A binder for this site has to cover oily, largely helical surface while accommodating the charged arginine and lysine side chains around it. The target is a polyhydroxyalkanoic acid synthase from a Myxococcales bacterium, possibly just one domain of it. All structures here are computed, and every change in binding is a prediction, not a measurement.

Target sequence: MKISQNYPDLSHEELLRRFKARVDTLLGRYSDFISDRSWVTDTHLRGAGRGVKADLQVRGQRIDVEIKLPLLMRAFRGKVEVVVRRQLEQLAEDSSAAT

Starting binder sequence: MKEEEKELEKELEELEELYEDKVMAALLKFADAFEKAFSKGSNKPNKKNLKEALEFIKQFMRKFDKIEKRIEELKKKLKKLKQ

Structure prediction before any mutation:
């Protein structure tokens, strides 16, 4: 599963700042799911857990997400995609702050 | 009209947050149930535990139908109001 989101109204540095903040929150919230994580570079995060692999990259003003689900979790593929797209959409809205 | 739009946007945001929480909870519970069925990477599943895992998936898939339909309904209403 590959998802890309463009942020033409955000500079690379602002996008990276928002990305890192949200990733830190999500890693803490879902620590029971994610058992292995590493920053390959300052802009490239890899995660794994429960047979799921994730690859997240900030490239200029774009974020590229790749998630590999084991075959038996493919029933949730569409639902996982909705969640990921919602999280990416929220990065554009972070300056409004409200939740 | 604009107050209706704000109320629909608030309801949509709340449902989308609930949806995210339910999807992640389902994935975690399914992973636990599935690991029990296959006992640490074995190809030989426990039939009772596998049946429970499959029934769990069916129950959760049914629960998502209602919330997904409501989310789509709200998105359609908001799209029409913005025309």
């Amino acid at each position: 599963m590959k998802i890309s989101q463009n942020y033409p109204d955000l500079s690379h540095e602002e996008l990276l700042r928002r990305f890192k903040a949200r990733v830190d929150t999500l890693l803490g919230r879902y620590s029971d799911f994610i058992s292995d994580r590493s920053w390959v570079t300052d802009t490239h995060l890899r995660g794994a857990g429960r047979g799921v692999k994730a690859d997240l990259q900030v490239r200029g003003q774009r974020i590229d997400v790749e998630i590999k689900l084991p075959l038996l979790m493919r029933a949730f593929r569409g639902k996982v995609e909705v969640v990921v797209r919602r999280q990416l959409e929220q990065l554009a809205e972070d300056s409004s702050a409200a939740t | 009209m604009k107050e209706e739009e704000k109320e629909l946007e608030k309801e949509l945001e709340e449902l989308e947050e609930l949806y995210e929480d339910k999807v992640m909870a389902a994935l975690l519970k399914f992973a636990d149930a599935f690991e029990k069925a296959f006992s640490k990477g074995s190809n030989k599943p426990n039939k009772k535990n596998l049946k429970e895992a499959l029934e769990f998936i069916k129950q959760f898939m049914r629960k998502f139908d209602k919330i997904e339909k409501r989310i789509e309904e709200l998105k359609k209403k908001l799209k029409k109001l913005k025309q």

The binder has 83 residues, with its first helix lying along the site and its second reaching target K79. Each step edits the reference, the best design so far. Edits always name binder residues.

Problem 1. What does E20->T + M24->F do to the starting design?

Solution. Predicted binding is stronger, and this becomes the reference. In the first helix, T20 gives up glutamate's hydrogen bond to target Q87 but keeps target V83 and adds Y30. Methionine 24 touched only target Y30, whereas F24 also reaches F33 and I34. A broad ring plausibly suits this aromatic patch, though the edits share the credit.

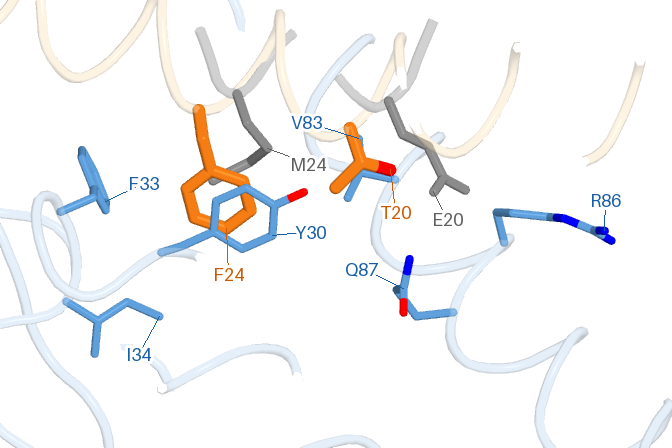
E20->T + M24->F near target Y30, F33, I34 and V83, with old side chains gray, new ones orange and target residues blue. Each close-up shows one of several predicted models, with close polar atoms joined by dashes; only those that persist from model to model count as bonds in the text.

Problem 2. How does E16->N + T20->V fare?

Solution. The calculation disfavors it. Neutral N16 hydrogen-bonds to target R86 but cannot keep the salt bridge. V20 contacts the same target residues as threonine, Y30 and V83, without a hydroxyl. Either edit could be responsible.

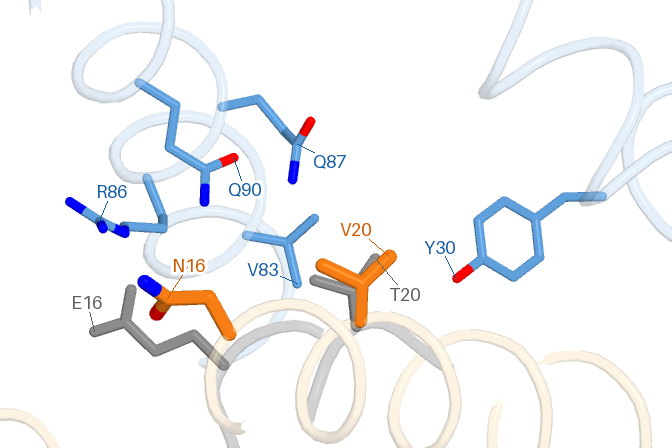
E16->N + T20->V beside target Y30, V83 and R86.

Problem 3. What follows from F24->A + K76->R?

Solution. The modelled interface deteriorates. A24 keeps target Y30 but is too short for F33 and I34. Binder position 76, in the second helix, makes no lasting contact as lysine or arginine, so losing the ring is the likelier cause.

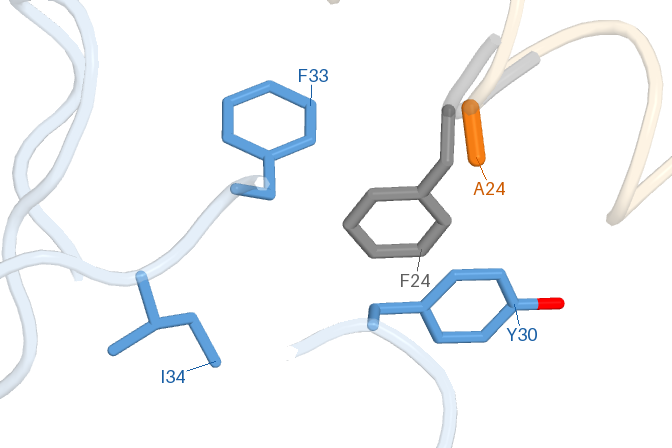
F24->A with target Y30, F33 and I34.

Problem 4. What about L27->W + F64->E?

Solution. Predicted binding is far weaker. In the reference, L27 nestles against target F33, M73 and F76, and second-helix F64 lies against target K79. The variant cannot be placed reliably, so its contacts are unknown. Tryptophan may crowd the nonpolar patch, and glutamate may poorly replace a hydrophobic side chain.

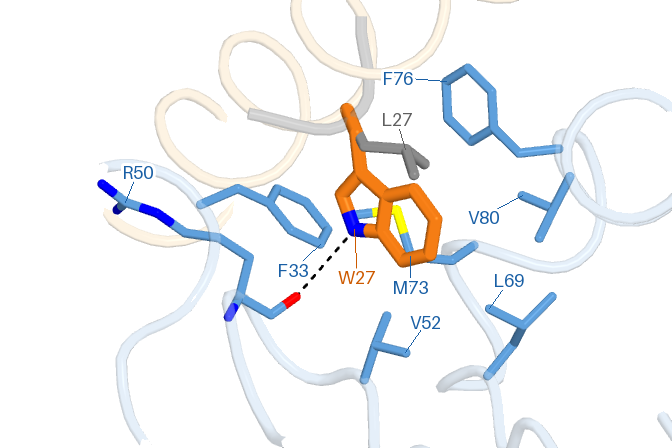
L27->W amid target F33, M73, F76 and V80.

Problem 5. How does Y19->L + T20->I compare?

Solution. The calculation sees little difference, and the reference stays. Y19 covered target K79, V82 and V83, whereas L19 rests on R86. I20 adds target Q87, and binder F60 gains target F76 and K79, while binder E68 loses its salt bridge to K79. Gains and losses may cancel.

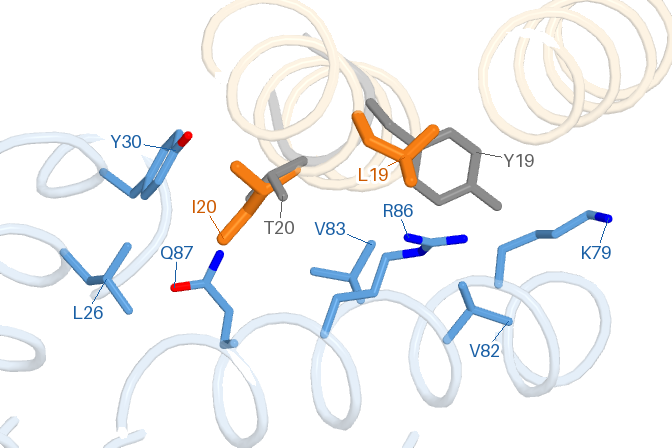
Y19->L + T20->I near target K79, V82, V83, R86 and Q87.

Problem 6. And E16->Q + T20->I?

Solution. Predicted binding is about the same, so neither edit is kept. Q16 replaces the salt bridge to target R86 with a hydrogen bond, and I20 retains target Y30 and V83. That salt bridge appears dispensable, so its loss alone probably does not explain step 2.

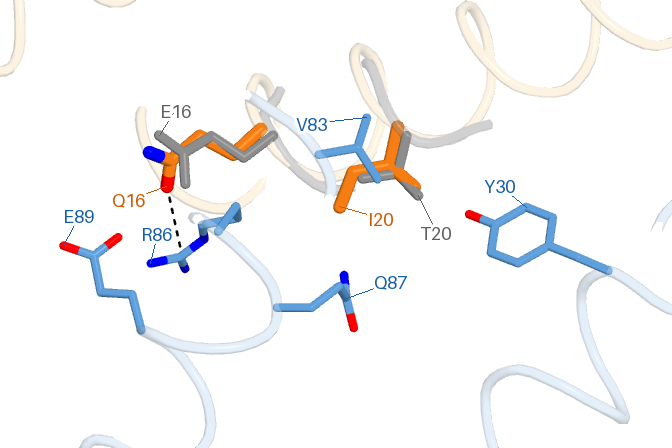
E16->Q + T20->I alongside target Y30, V83 and R86.

Problem 7. What results from E17->G + F24->G + F30->M + M61->I?

Solution. The set is disfavored by the calculation. G17 loses the salt bridge to target R29, and G24 only grazes target Y30. M30 holds target M73 and F76 but releases L72, while second-helix I61 keeps target F76 without A75 or K79. Stripping position 24 echoes step 3, but blame cannot be assigned.

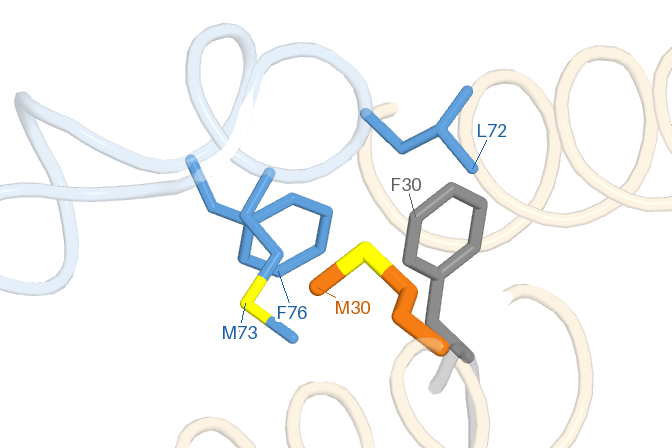
F30->M facing target L72, M73 and F76.

Problem 8. What is the effect of Y19->H + F30->M?

Solution. The modelled interface improves, and both edits enter the reference. H19 leaves target K79, V82 and V83 to lie against R86 and hydrogen-bond with it. Binder E16 and T20 also gain hydrogen bonds to that arginine. M30 again contacts target M73 and F76. The polar network may explain the gain, since neutral histidine can accept a hydrogen bond from arginine, but neither edit is tested alone.

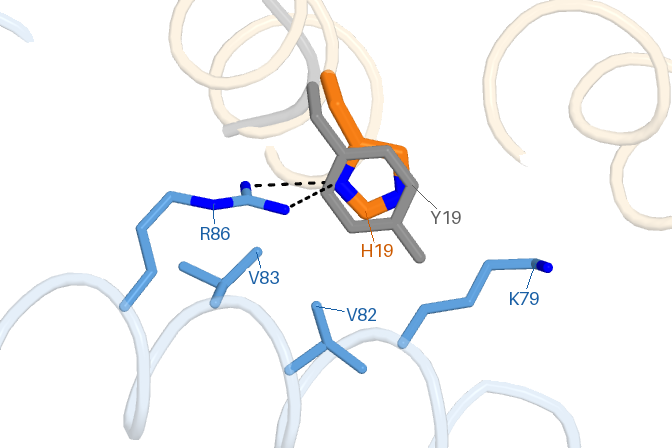
Y19->H with target K79, V82, V83 and R86.

Problem 9. Where does L28->Y + M30->Y lead?

Solution. Predicted binding is weaker. L28 lay against target D32, F33 and R50. Y28 leaves R50 and hydrogen-bonds to the target backbone at Y30, D32 and F33, while the binder's new Y30 bonds to the backbone of target L72. Binder L27 loses target M73, and binder F64 loses target F76. The added bulk may disturb neighbouring packing more than the hydrogen bonds repay.

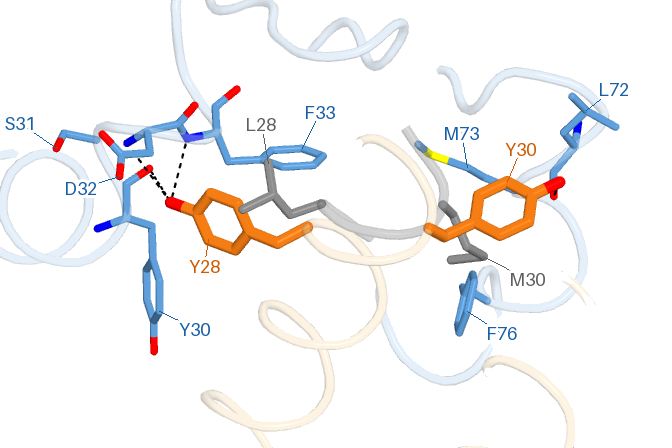
L28->Y + M30->Y near target Y30, D32, F33, L72 and M73.

Problem 10. How is E16->Q + D21->V + L28->W + I57->Y judged?

Solution. The calculation strongly disfavors it. Q16 stays on target R86 without a salt bridge. V21 forfeits aspartate's salt bridge to target R29 and hydrogen bond to Y30. W28 reaches target I34, G49 and V52, while binder F24 loses target F33. Second-helix Y57 shifts from target F76 to A75. The lost polar contacts and displaced packing could both contribute.

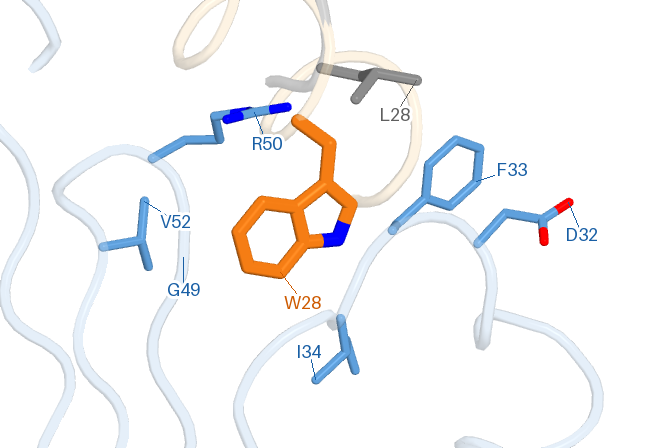
L28->W among target F33, I34, G49, R50 and V52.

Problem 11. What does E17->G + T20->N + L28->K + M61->I change?

Solution. Predicted binding holds level, and the reference stands. G17 lets go of target R29. N20 keeps the hydrogen bond to target R86 but loses Y30 and V83. K28 forms a salt bridge with target D32, and I61 trades target K79 for A75. These positions seem tolerant, although the new charge pair could mask losses.

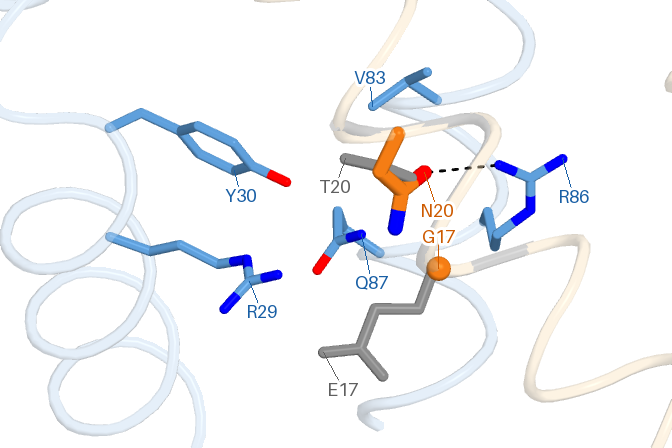
E17->G + T20->N with target R29, Y30, V83 and R86.

Problem 12. What comes of F24->L + L28->F + D32->M + F64->Q?

Solution. The modelled interface deteriorates. L24 exchanges target F33 for V83, while F28 sits against target Y30 and F33. Binder M32 touches target R50 but cannot form aspartate's salt bridge, and polar Q64 keeps target K79 but loses F76. A ring at 28 apparently does not offset these changes.

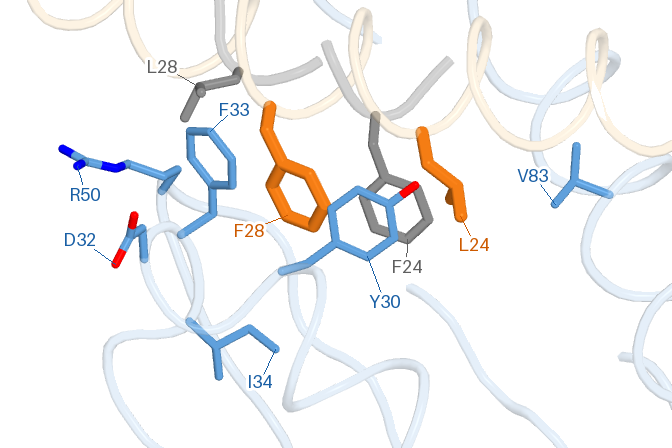
F24->L + L28->F around target Y30, F33, R50 and V83.

Problem 13. How does H19->Y + F24->I + L27->I + F64->L turn out?

Solution. Predicted binding is much weaker. Y19 returns to target K79, V82 and V83, and the hydrogen bonds from binder positions 16, 19 and 20 to target R86 disappear. I24 retains target Y30 and F33, but I27 loses target F76 and V80, and L64 touches only target K79. Isoleucine branches close to the backbone, which may spoil the fit at 27, though no edit is isolated.

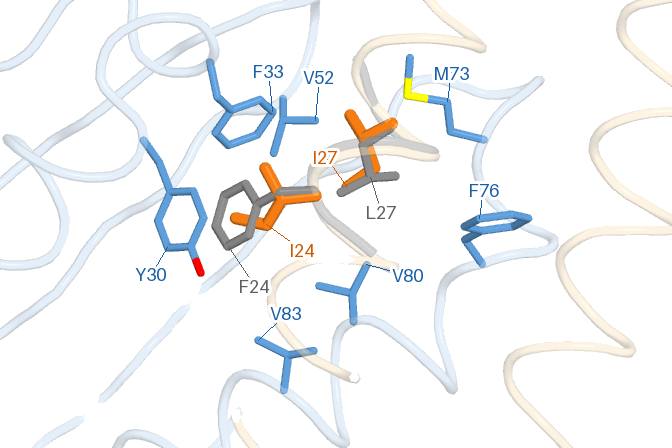
F24->I + L27->I against target Y30, F33, M73, F76 and V80.

Problem 14. What happens with A37->L + F64->L?

Solution. The calculation strongly favors the pair, which becomes the reference. First-helix A37 had no lasting contact, whereas L37 reaches target L72, as binder M30 now does too. L64 preserves phenylalanine's contacts with target F76 and K79. Salt bridges to target R86 and R50 lapse. Fuller nonpolar cover of L72 is a plausible explanation, though L64 may contribute. Leucine at 64 is evidently not harmful in every setting.

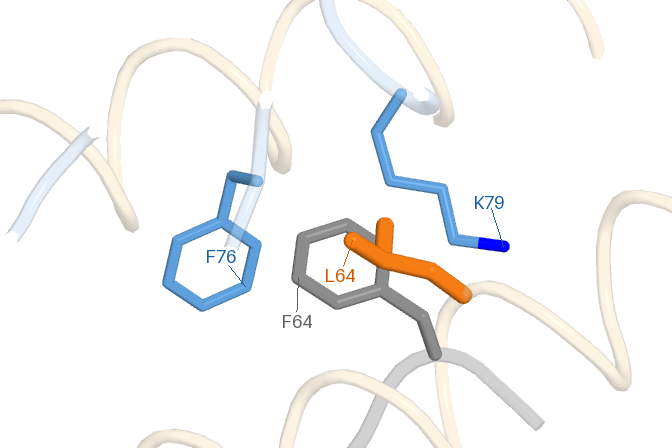
F64->L beside target F76 and K79.

Problem 15. What does F24->Y + L28->I bring?

Solution. The modelled interface is essentially unchanged, so the reference remains. Y24 keeps a ring on target Y30 and F33 and adds hydrogen bonds to their backbone. I28 holds target F33 but leaves R50, which forms salt bridges with binder D32 and E35. The extra polar contacts bring no net predicted benefit.

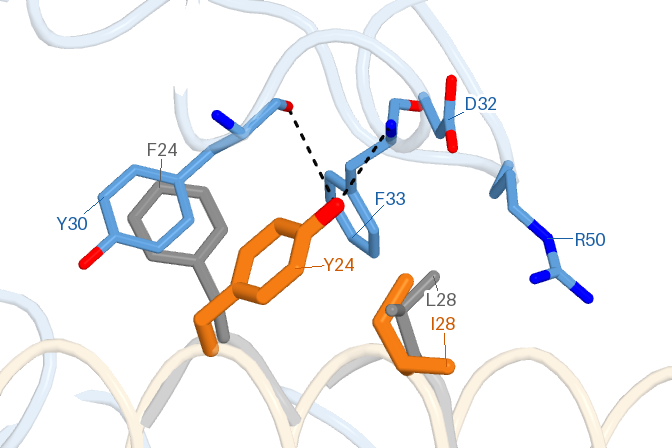
F24->Y + L28->I near target Y30, D32, F33 and R50.

Problem 16. What is the outcome of E16->Q + E17->G + L28->A + F34->A?

Solution. Predicted binding is stronger, and the edits are kept. Q16 preserves glutamate's hydrogen bonds with target R86 and Q90. G17 surrenders the salt bridge to target R29, A28 keeps target F33 but not R50, and A34 only brushes target L72, where phenylalanine made firm contact. Binder D32 regains its salt bridge to target R50. These mostly reduced contacts do not readily explain the gain.

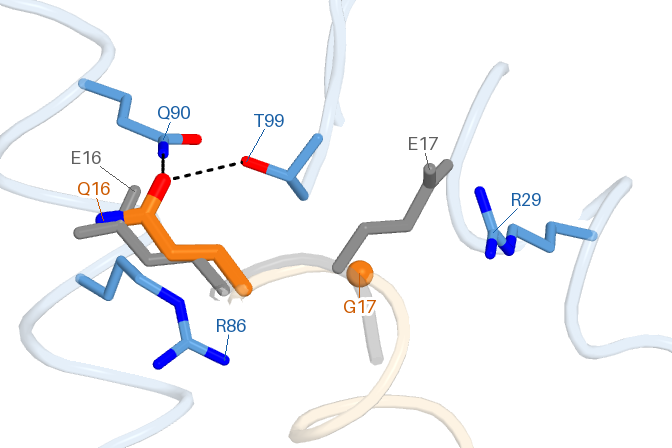
E16->Q + E17->G with target R29, R86 and Q90.

This last reference is the best design overall. It carries the edits of steps 1, 8, 14 and 16, has a confidently modelled interface, and is predicted to bind far more strongly than the start.

Final binder sequence: MKEEEKELEKELEELQGLHTDKVFAALAKMADAAEKLFSKGSNKPNKKNLKEALEFIKQFMRKLDKIEKRIEELKKKLKKLKQ

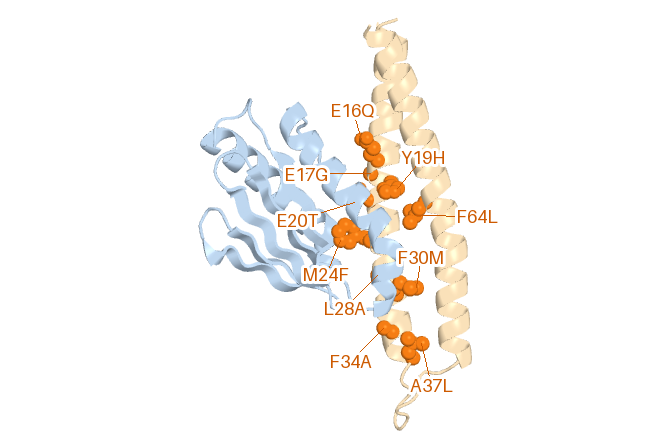
The final complex, with the target pale blue, the binder pale orange and side chains that differ from the start as orange spheres.

For this target, the predictions favor a continuous nonpolar face, although grouped edits make single-position preferences inferences. An aromatic ring at binder position 24 covers target Y30 and F33, and leucine at 27 meets target F33, M73 and V80. Binder M30 and L37 cover target L72, while hydrophobic second-helix positions 56, 57, 60, 61 and 64 gather around target F76.

At the edges, the favored design offers target R86 neutral hydrogen-bonding partners in Q16, H19 and T20. Its acidic residues pair with the target's positive charges: D21 with R29, D32 with R50, and D65 and E68 with K79. Binder positions 17, 28 and 34 can be small.

The predictions argue against small or aliphatic residues at binder position 24, tryptophan or isoleucine at 27, aromatic bulk at 28, and polar residues at 64, each of which appears only in disfavored variants.